Target, a bacterial aminotransferase class III-fold pyridoxal phosphate-dependent enzyme: PGTHGSTFGGNPLAIAISTAALDVLKDEQLVERSERLGSFLLKALLQLKHPSIKEIRGSGLFIGIELNTDAAPFVDQLIQRGILCKDTHRTIIRLSPPLVIDKEEINQIVAAFQDVFKN

Starting binder, a 92-residue minibinder: ESLASFLVETMGIPPENMLELIKLIKKKAKKEGKEEAEDIAEDVIDAGEDDPRQILIIAVLIIKKMAKSKEEAEKYIKEIEKDYRKYLKKVQ

Predicted complex (target, then binder):
């Protein structure tokens, strides 16, 4: 019982994993959740009006805020307000909230950005 | 599908191999003239994202952003999967 001949050579398993992972991900509600909540967050951040902001872009909950200046001072202020983010390439604020985030937490992120990016 | 999810979750593909998926997406976005998608892909690579589920979700969403239709997104996915499969054979 249970003696399936599941033998294989080399690393076809790693190839099957990567290929099938994209197929599985298309069927999971996590993609829909990230897209829905990320769009909500991105739309709110796009309302920011600050001369230091060059571009805001993102896909799902993975969002970048590119500045005309060093991002570190802004990141420091956001971290002081409890927002997990970091600077990359000197001028970009990287914001990637966890997949389990809810809208109340997103609103807190937006409020922190509004406070930090006040003129 | 379920077997694939099980294998992804239990086999522990190194983050650098998962990020190659994003690098291939960046290359495709550049070839197709999709500047925003290319920039987002670069941001992901630079951030060094190491959560396999996040990388896969981001990959799908970047491809959807590049595509003008669901059919075009599926075409991009197949092309990128083919190149990723070749990459994984080389590093294994």
């Amino acid at each position: 019982p249970g003696t399936h001949g599941s033998t294989f050579g080399g690393n076809p398993l790693a190839i099957a994993i990567s290929t099938a992972a994209l197929d599985v991900l298309k069927d999971e509600q996590l993609v829909e959740r990230s897209e829905r909540l990320g769009s909500f967050l991105l739309k709110a951040l796009l309302q920011l009006k600050h001369p230091s902001i060059k571009e805001i872009r993102g896909s799902g909950l993975f969002i970048g805020i590119e500045l005309n200046t060093d991002a570190a001072p802004f990141v420091d202020q956001l971290i002081q307000r409890g927002i997990l983010c970091k600077d990359t390439h000197r001028t970009i604020i990287r914001l990637s909230p966890p997949l389990v985030i809810d809208k109340e937490e997103i609103n807190q992120i937006v409020a922190a950005f509004q406070d930090v990016f006040k003129n | 599908e379920s077997l694939a999810s099980f294998l992804v979750e239990t086999m522990g593909i190194p983050p650098e191999n998962m990020l190659e998926l994003i690098k291939l997406i960046k290359k495709k976005a550049k070839k197709e003239g999709k500047e925003e998608a290319e920039d987002i892909a670069e941001d992901v690579i630079d951030a060094g994202e190491d959560d396999p589920r996040q990388i896969l979700i981001i990959a799908v969403l970047i491809i959807k952003k590049m595509a003008k239709s669901k059919e075009e997104a599926e075409k991009y996915i197949k092309e990128i999967e083919k190149d990723y499969r070749k990459y994984l054979k080389k590093v294994q």

The target site includes helical residues from Val24 to Glu35, strand residues such as Arg57, Phe62, Thr88 and Arg94, and loop residues such as His89 and Ser96 to Leu99. All structures here are computed, and so is every verdict on whether binding rises, falls or holds. Each variant is compared with the baseline, the best design so far. We begin with the starting binder, which has no reliable modelled placement on the target.

## Variant 1

Problem: Could you assess whether S5Y+I58D makes a better or a worse binder?

Solution: A worse one, by prediction. Helix 1 gains an aromatic ring, and helix 4 trades a hydrophobic side chain for a charge. Neither design docks reliably, so contacts cannot tell us why.

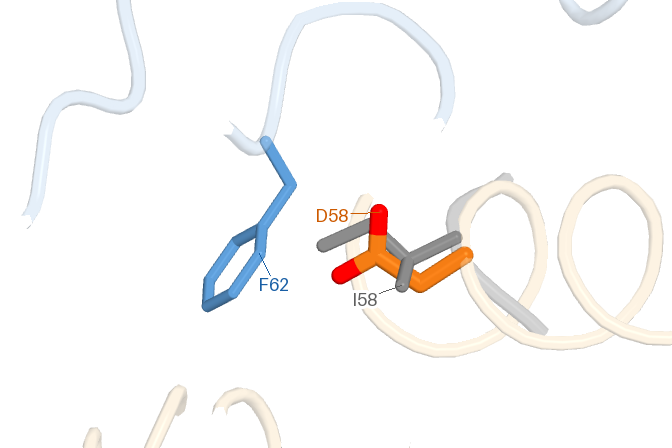
I58D near target Phe62, with the old side chain gray, the new one orange and target residues blue. Here and below, any dashes link polar atoms that lie close in one sampled model; the discussion ignores those that don't recur across predictions.

## Variant 2

Problem: Can I13F+I57F be regarded as beneficial for engaging the target?

Solution: No, it is predicted to be detrimental. Binder isoleucines in a loop and in helix 4 become bulkier phenylalanines, and there is still no settled interface to interpret.

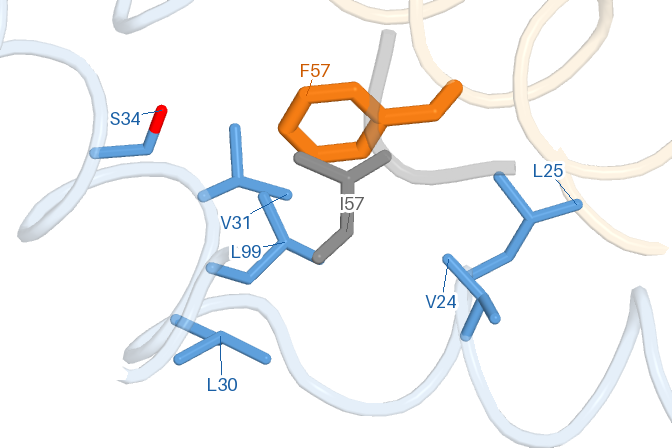
I57F with target Leu30, Val31 and Leu99.

## Variant 3

Problem: Would A47R+K89E leave the binder holding the target any differently?

Solution: Yes, more weakly in the model. Helix 3 gains a positive charge and a charge in helix 5 is reversed. Placement remains uncertain, leaving the decline unexplained.

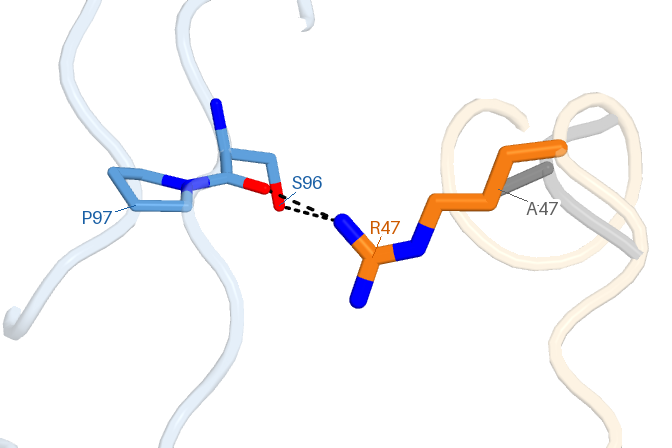
A47R near target Ser96 and Pro97, with the old binder overlaid on the new pose.

## Variant 4

Problem: Does A4L+D39H+A47E+I58L give a better or a worse binder?

Solution: A better one, by prediction, and it becomes the baseline. A defined interface appears. In helix 1, binder Leu4 rests against target Glu28. In helix 3, His39 touches and hydrogen-bonds to target Arg57, while Glu47 meets target Thr88 and forms a salt bridge with Arg94. In helix 4, Leu58 lies against target Phe62.

An acid suits the arginine and a leucine suits the aromatic ring, but no replacement can be credited alone.

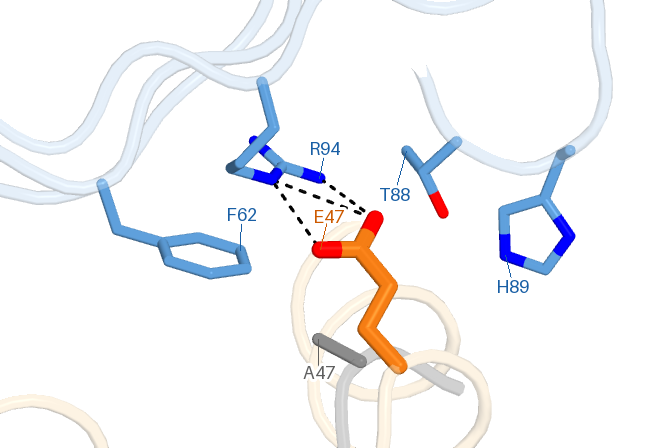
A47E with target Thr88 and Arg94, with the old binder overlaid on the new pose.

## Variant 5

Problem: Is K65N beneficial for engagement?

Solution: No, it is predicted to be inconsequential. Binder Lys65, in helix 4, only grazes target Gly58 and Ser59, and the shorter asparagine makes no lasting contact. Apparently there is little to lose, and the baseline stands.

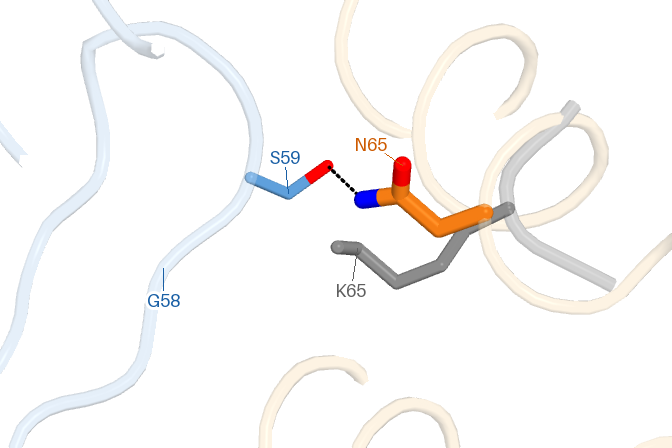
K65N beside target Gly58 and Ser59.

## Variant 6

Problem: Would L61Y change how the binder holds the target?

Solution: Yes, predicted binding weakens. Binder Leu61, in helix 4, nestles against target Val31, Glu35 and Ser59. With tyrosine the binder no longer docks reliably, perhaps because a broad, rigid ring cannot fit where leucine does.

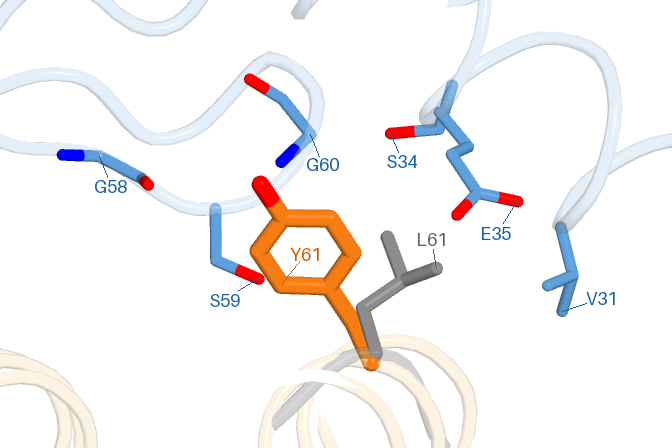
L61Y near target Val31, Glu35 and Ser59, overlaid on the earlier pose.

## Variant 7

Problem: Can you judge whether I40Y+L58N makes a better or a worse binder?

Solution: A worse one in the model. Binder Ile40, in helix 3, normally covers target Gly58 and Ser59, while binder Leu58 meets Phe62. The variant has no dependable placement. Tyrosine may crowd the strand, or polar asparagine may be a poor partner for the ring; we cannot separate these possibilities.

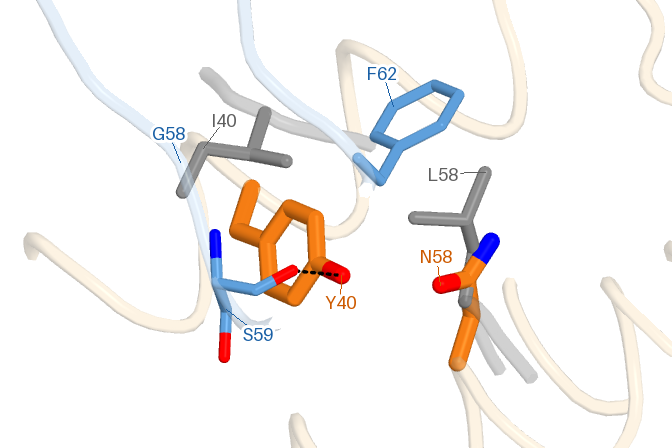
I40Y+L58N with target Gly58, Ser59 and Phe62.

## Variant 8

Problem: Should we regard I57L+L58F as beneficial?

Solution: No, the prediction is detrimental. In the baseline, binder Ile57 fits against target Leu30, Val31 and Leu99, and neighbouring Leu58 against Phe62. Both replacements remain hydrophobic, yet the defined pose disappears. Shape therefore seems to matter at one or both positions.

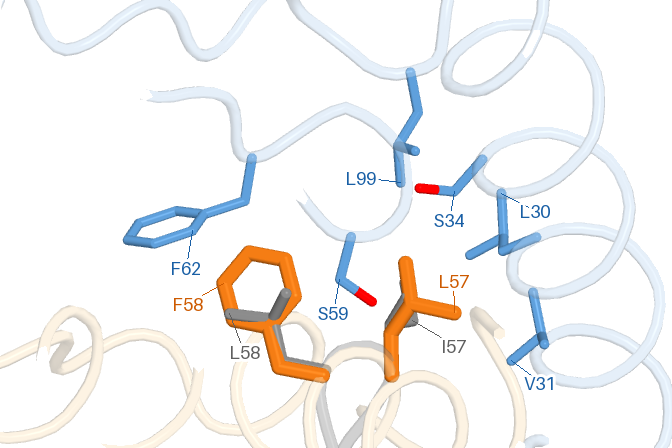
I57L+L58F near target Leu30, Val31, Phe62 and Leu99, overlaid on the earlier pose.

## Variant 9

Problem: Would Q54R bind any differently from the baseline?

Solution: Yes, it is expected to bind more strongly, and it is carried forward. Binder Gln54, in helix 4, has no persistent partner. Arginine hydrogen-bonds to the backbone of target Pro97 and lies along Leu99. The pose shifts, and binder Leu61 gains contact with target Ser34.

Arginine's reach probably helps: its tip can donate to a backbone carbonyl while its carbon chain covers a hydrophobic neighbour.

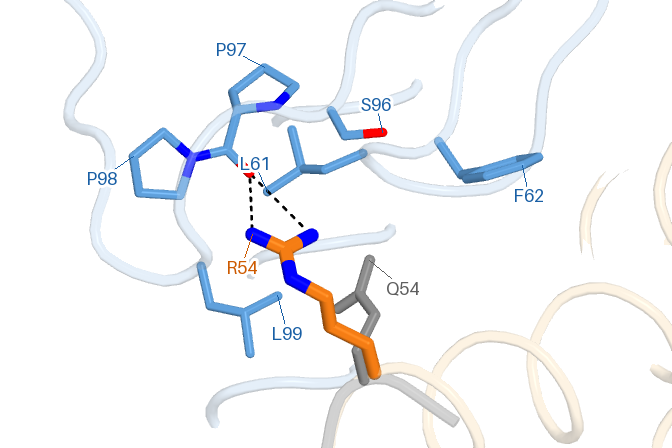
Q54R beside target Pro97 and Leu99.

## Variant 10

Problem: Does I57T turn this into a better or a worse binder?

Solution: A worse one, as computed. Of the target residues that binder Ile57 touches, threonine keeps Val31 but gives up Leu30 and Leu99. Binder Leu4 also leaves target Val24. Threonine branches like isoleucine but is smaller and more polar, so it likely covers this hydrophobic patch poorly.

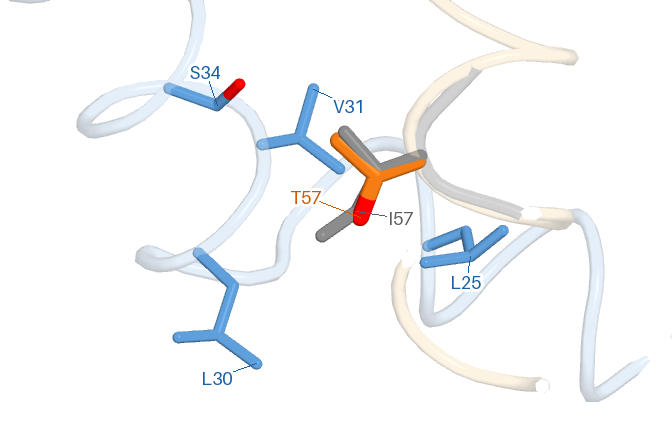
I57T with target Leu30 and Val31, with the old binder overlaid on the new pose.

## Variant 11

Problem: Can L61I be counted as beneficial for engagement?

Solution: No, it is modelled as detrimental. Binder Leu61 touches target Val31, Ser34 and Glu35. Isoleucine keeps Glu35 but trades the others for Ser59 and Gly60. Binder Leu4 picks up target Asp27 and Glu28, without rescuing the result.

These side chains are isomers, so size is an unlikely explanation. Together with the tyrosine result, this suggests that leucine's particular shape suits the target helix.

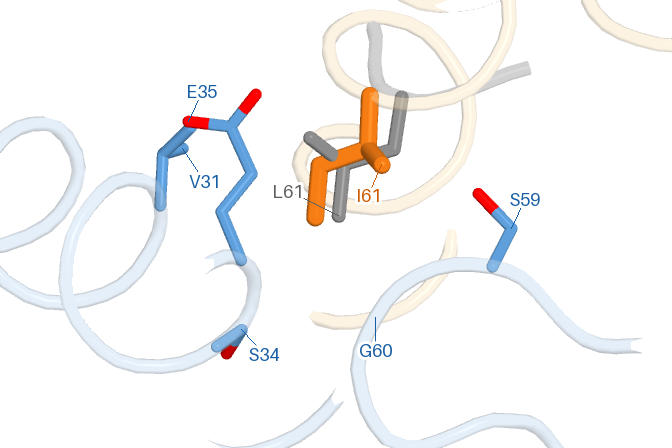
L61I among target Val31, Ser34, Glu35, Ser59 and Gly60.

## Variant 12

Problem: Would V8L+E47D alter the binder's hold?

Solution: No, predicted binding is essentially unchanged, and the baseline stays. In helix 1, binder Val8 touches target Val24, whereas leucine finds no regular partner. The pose shifts, and Asp47 contacts target Phe62 where Glu47 contacted Thr88. The salt bridge to target Arg94 survives, hinting that charge matters more here than length.

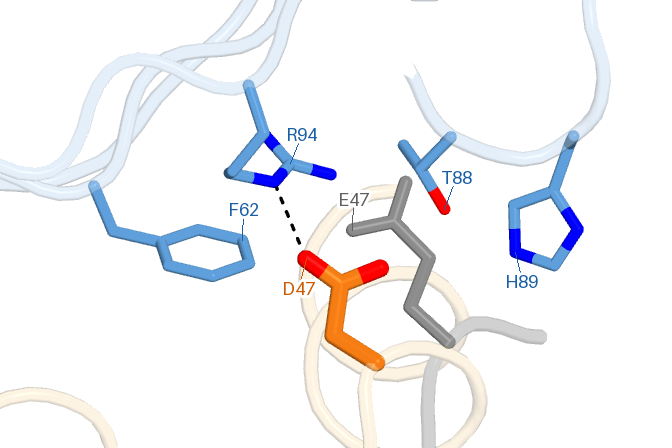
E47D with target Phe62, Thr88 and Arg94.

## Variant 13

Problem: Could you say whether E1M+I80L yields a better or a worse binder?

Solution: A better one, by prediction, giving a new baseline. Neither the binder's first residue nor position 80 in helix 5 holds the target, before or after. The pose shifts, however: binder Ser2 now touches and hydrogen-bonds to target Glu28, and Leu4 gains target Asp27 while leaving Val24. Any benefit seems indirect and cannot be assigned to either replacement.

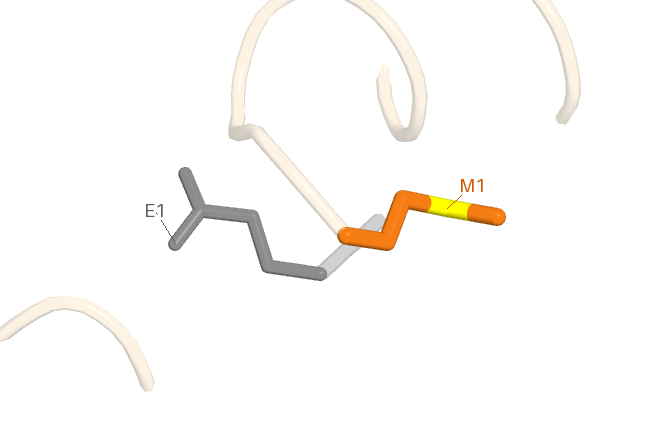
E1M, with no target residue close enough to draw.

## Variant 14

Problem: Is E9K+I22M beneficial for engaging the target?

Solution: Yes, the model finds it beneficial, and both replacements are kept. These positions, in helices 1 and 2, make no sustained target contact in either design. Elsewhere, binder Glu36 settles against target Arg57, while Lys65 loses its contact with target Ser59 and a hydrogen bond to the Gly58 backbone. That exchange does not clearly explain the gain.

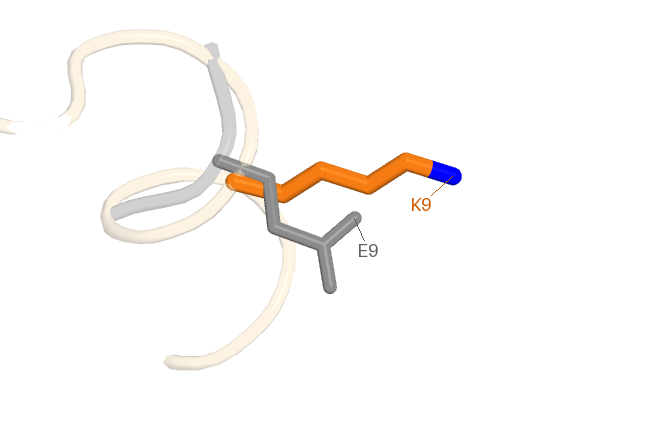
E9K, with no target residue near enough to show.

## Variant 15

Problem: Would R53E+I57E leave binding any different?

Solution: Yes, it is predicted to be far weaker. Binder Arg53, in helix 4, forms a salt bridge with target Asp27 and touches Leu30, although it sits near the like charge of Lys26. Binder Ile57 covers target Leu30, Val31 and Leu99.

With glutamates, no reliable pose remains. Plausibly, Glu53 repels target Asp27, and Glu57 pushes a charge into the patch where threonine already fared poorly.

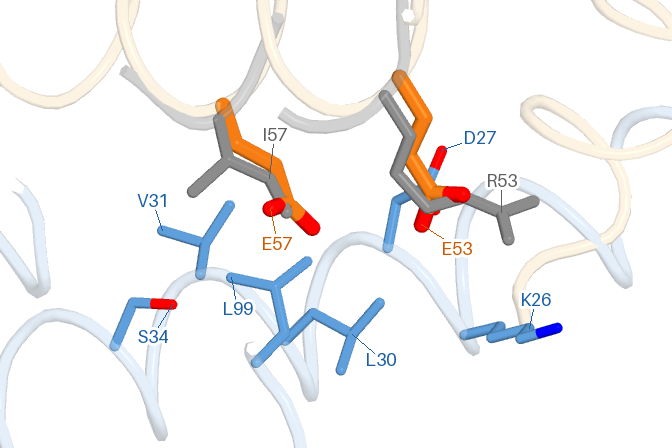
R53E+I57E near target Lys26, Asp27, Leu30, Val31 and Leu99, overlaid on the earlier pose.

## Variant 16

Problem: Does S5T+D43L make a better or a worse binder?

Solution: A far worse one, as computed. Binder Thr5 preserves the hydrogen bond that Ser5 makes to target Glu28. In helix 3, Asp43 forms salt bridges with target Arg57 and Arg94 and touches Phe62; leucine keeps Phe62 and adds Ile92, but cannot pair with the arginines.

Elsewhere, binder Arg54 gains contact and a backbone hydrogen bond with target Ser96, Arg53 moves away from target Lys26, and Lys64 stops resting on target Glu35. The lost salt bridges are the likeliest cause, though D43L is not tested alone.

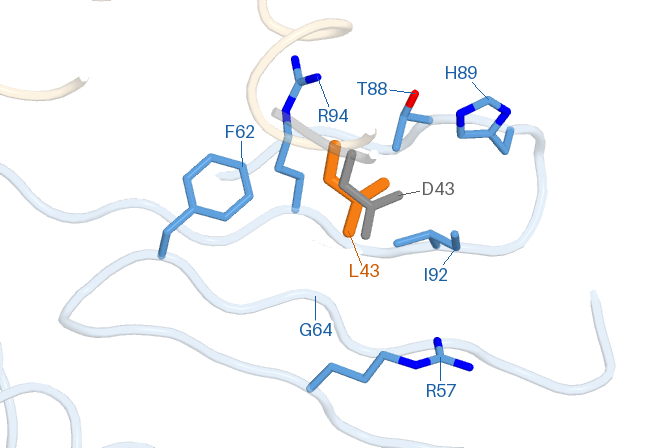
D43L with target Arg57, Phe62, Ile92 and Arg94.

## Variant 17

Problem: Can G12R+V44A+R54P+L61K be regarded as beneficial?

Solution: No, it is predicted to be highly detrimental, and the binder loses its defined placement. Binder Gly12, in a loop, has no stable target contact to give up. Val44, in helix 3, touches target Phe62, which alanine may not reach. Proline cannot reproduce Arg54's hydrogen bond to target Pro97 and may distort helix 4. Lysine puts a charge where Leu61 meets target Val31, Ser34 and Glu35. Any of these could contribute.

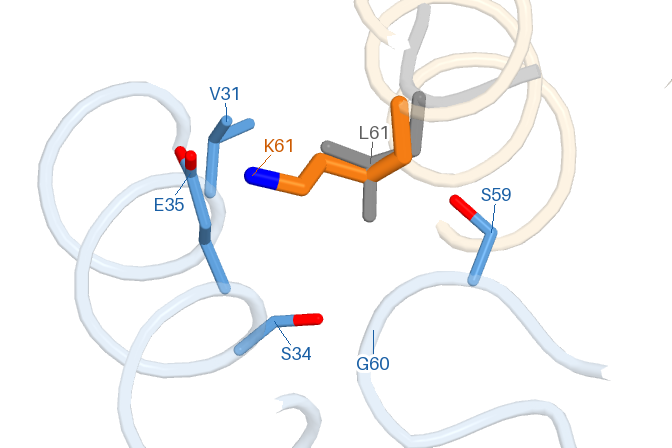
L61K with target Val31, Ser34 and Glu35.

## What this target wants

The best design is variant 14, carrying E1M+A4L+E9K+I22M+D39H+A47E+Q54R+I58L+I80L. It is predicted to bind far better than the start, with a confidently modelled interface.

Final binder: MSLLSFLVKTMGIPPENMLELMKLIKKKAKKEGKEEAEHIAEDVIDEGEDDPRRILILAVLIIKKMAKSKEEAEKYIKELEKDYRKYLKKVQ

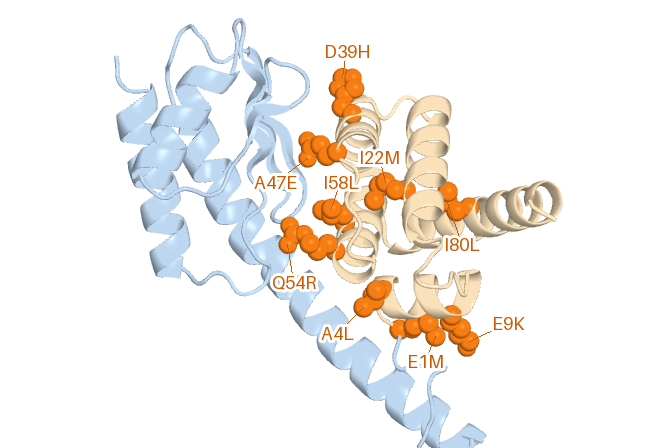
The final complex, with the target pale blue, the binder pale orange and side chains that differ from the start as orange spheres.

The predictions favor a closely fitted hydrophobic centre. Binder Ile57 covers target Leu30, Val31 and Leu99, Leu61 fits against target Val31, Ser34 and Glu35, and Ile40, Val44 and Leu58 gather around target Phe62. Single replacements support isoleucine at 57 and leucine at 61; evidence for the others comes from combined changes.

Around this centre, they favor complementary polar groups. Binder Asp43 pairs with target Arg57 and Arg94, and position 47 appears to accept either acid opposite Arg94. Binder Arg53 and Lys64 pair with target Asp27 and Glu35, respectively, while Arg54 reaches the target's Pro97 backbone. At the edges, binder Ser2, Leu4 and Ser5 meet target Glu28, Glu36 and His39 rest on target Arg57, and Asp46 touches target His89.

The predictions discourage placing polar, charged or aromatic side chains in the hydrophobic centre, or giving up the acid at 43 or the arginines at 53 and 54. Even a swap between leucine and isoleucine can weaken modelled binding, so this target appears to ask for the right shape as well as the right chemistry.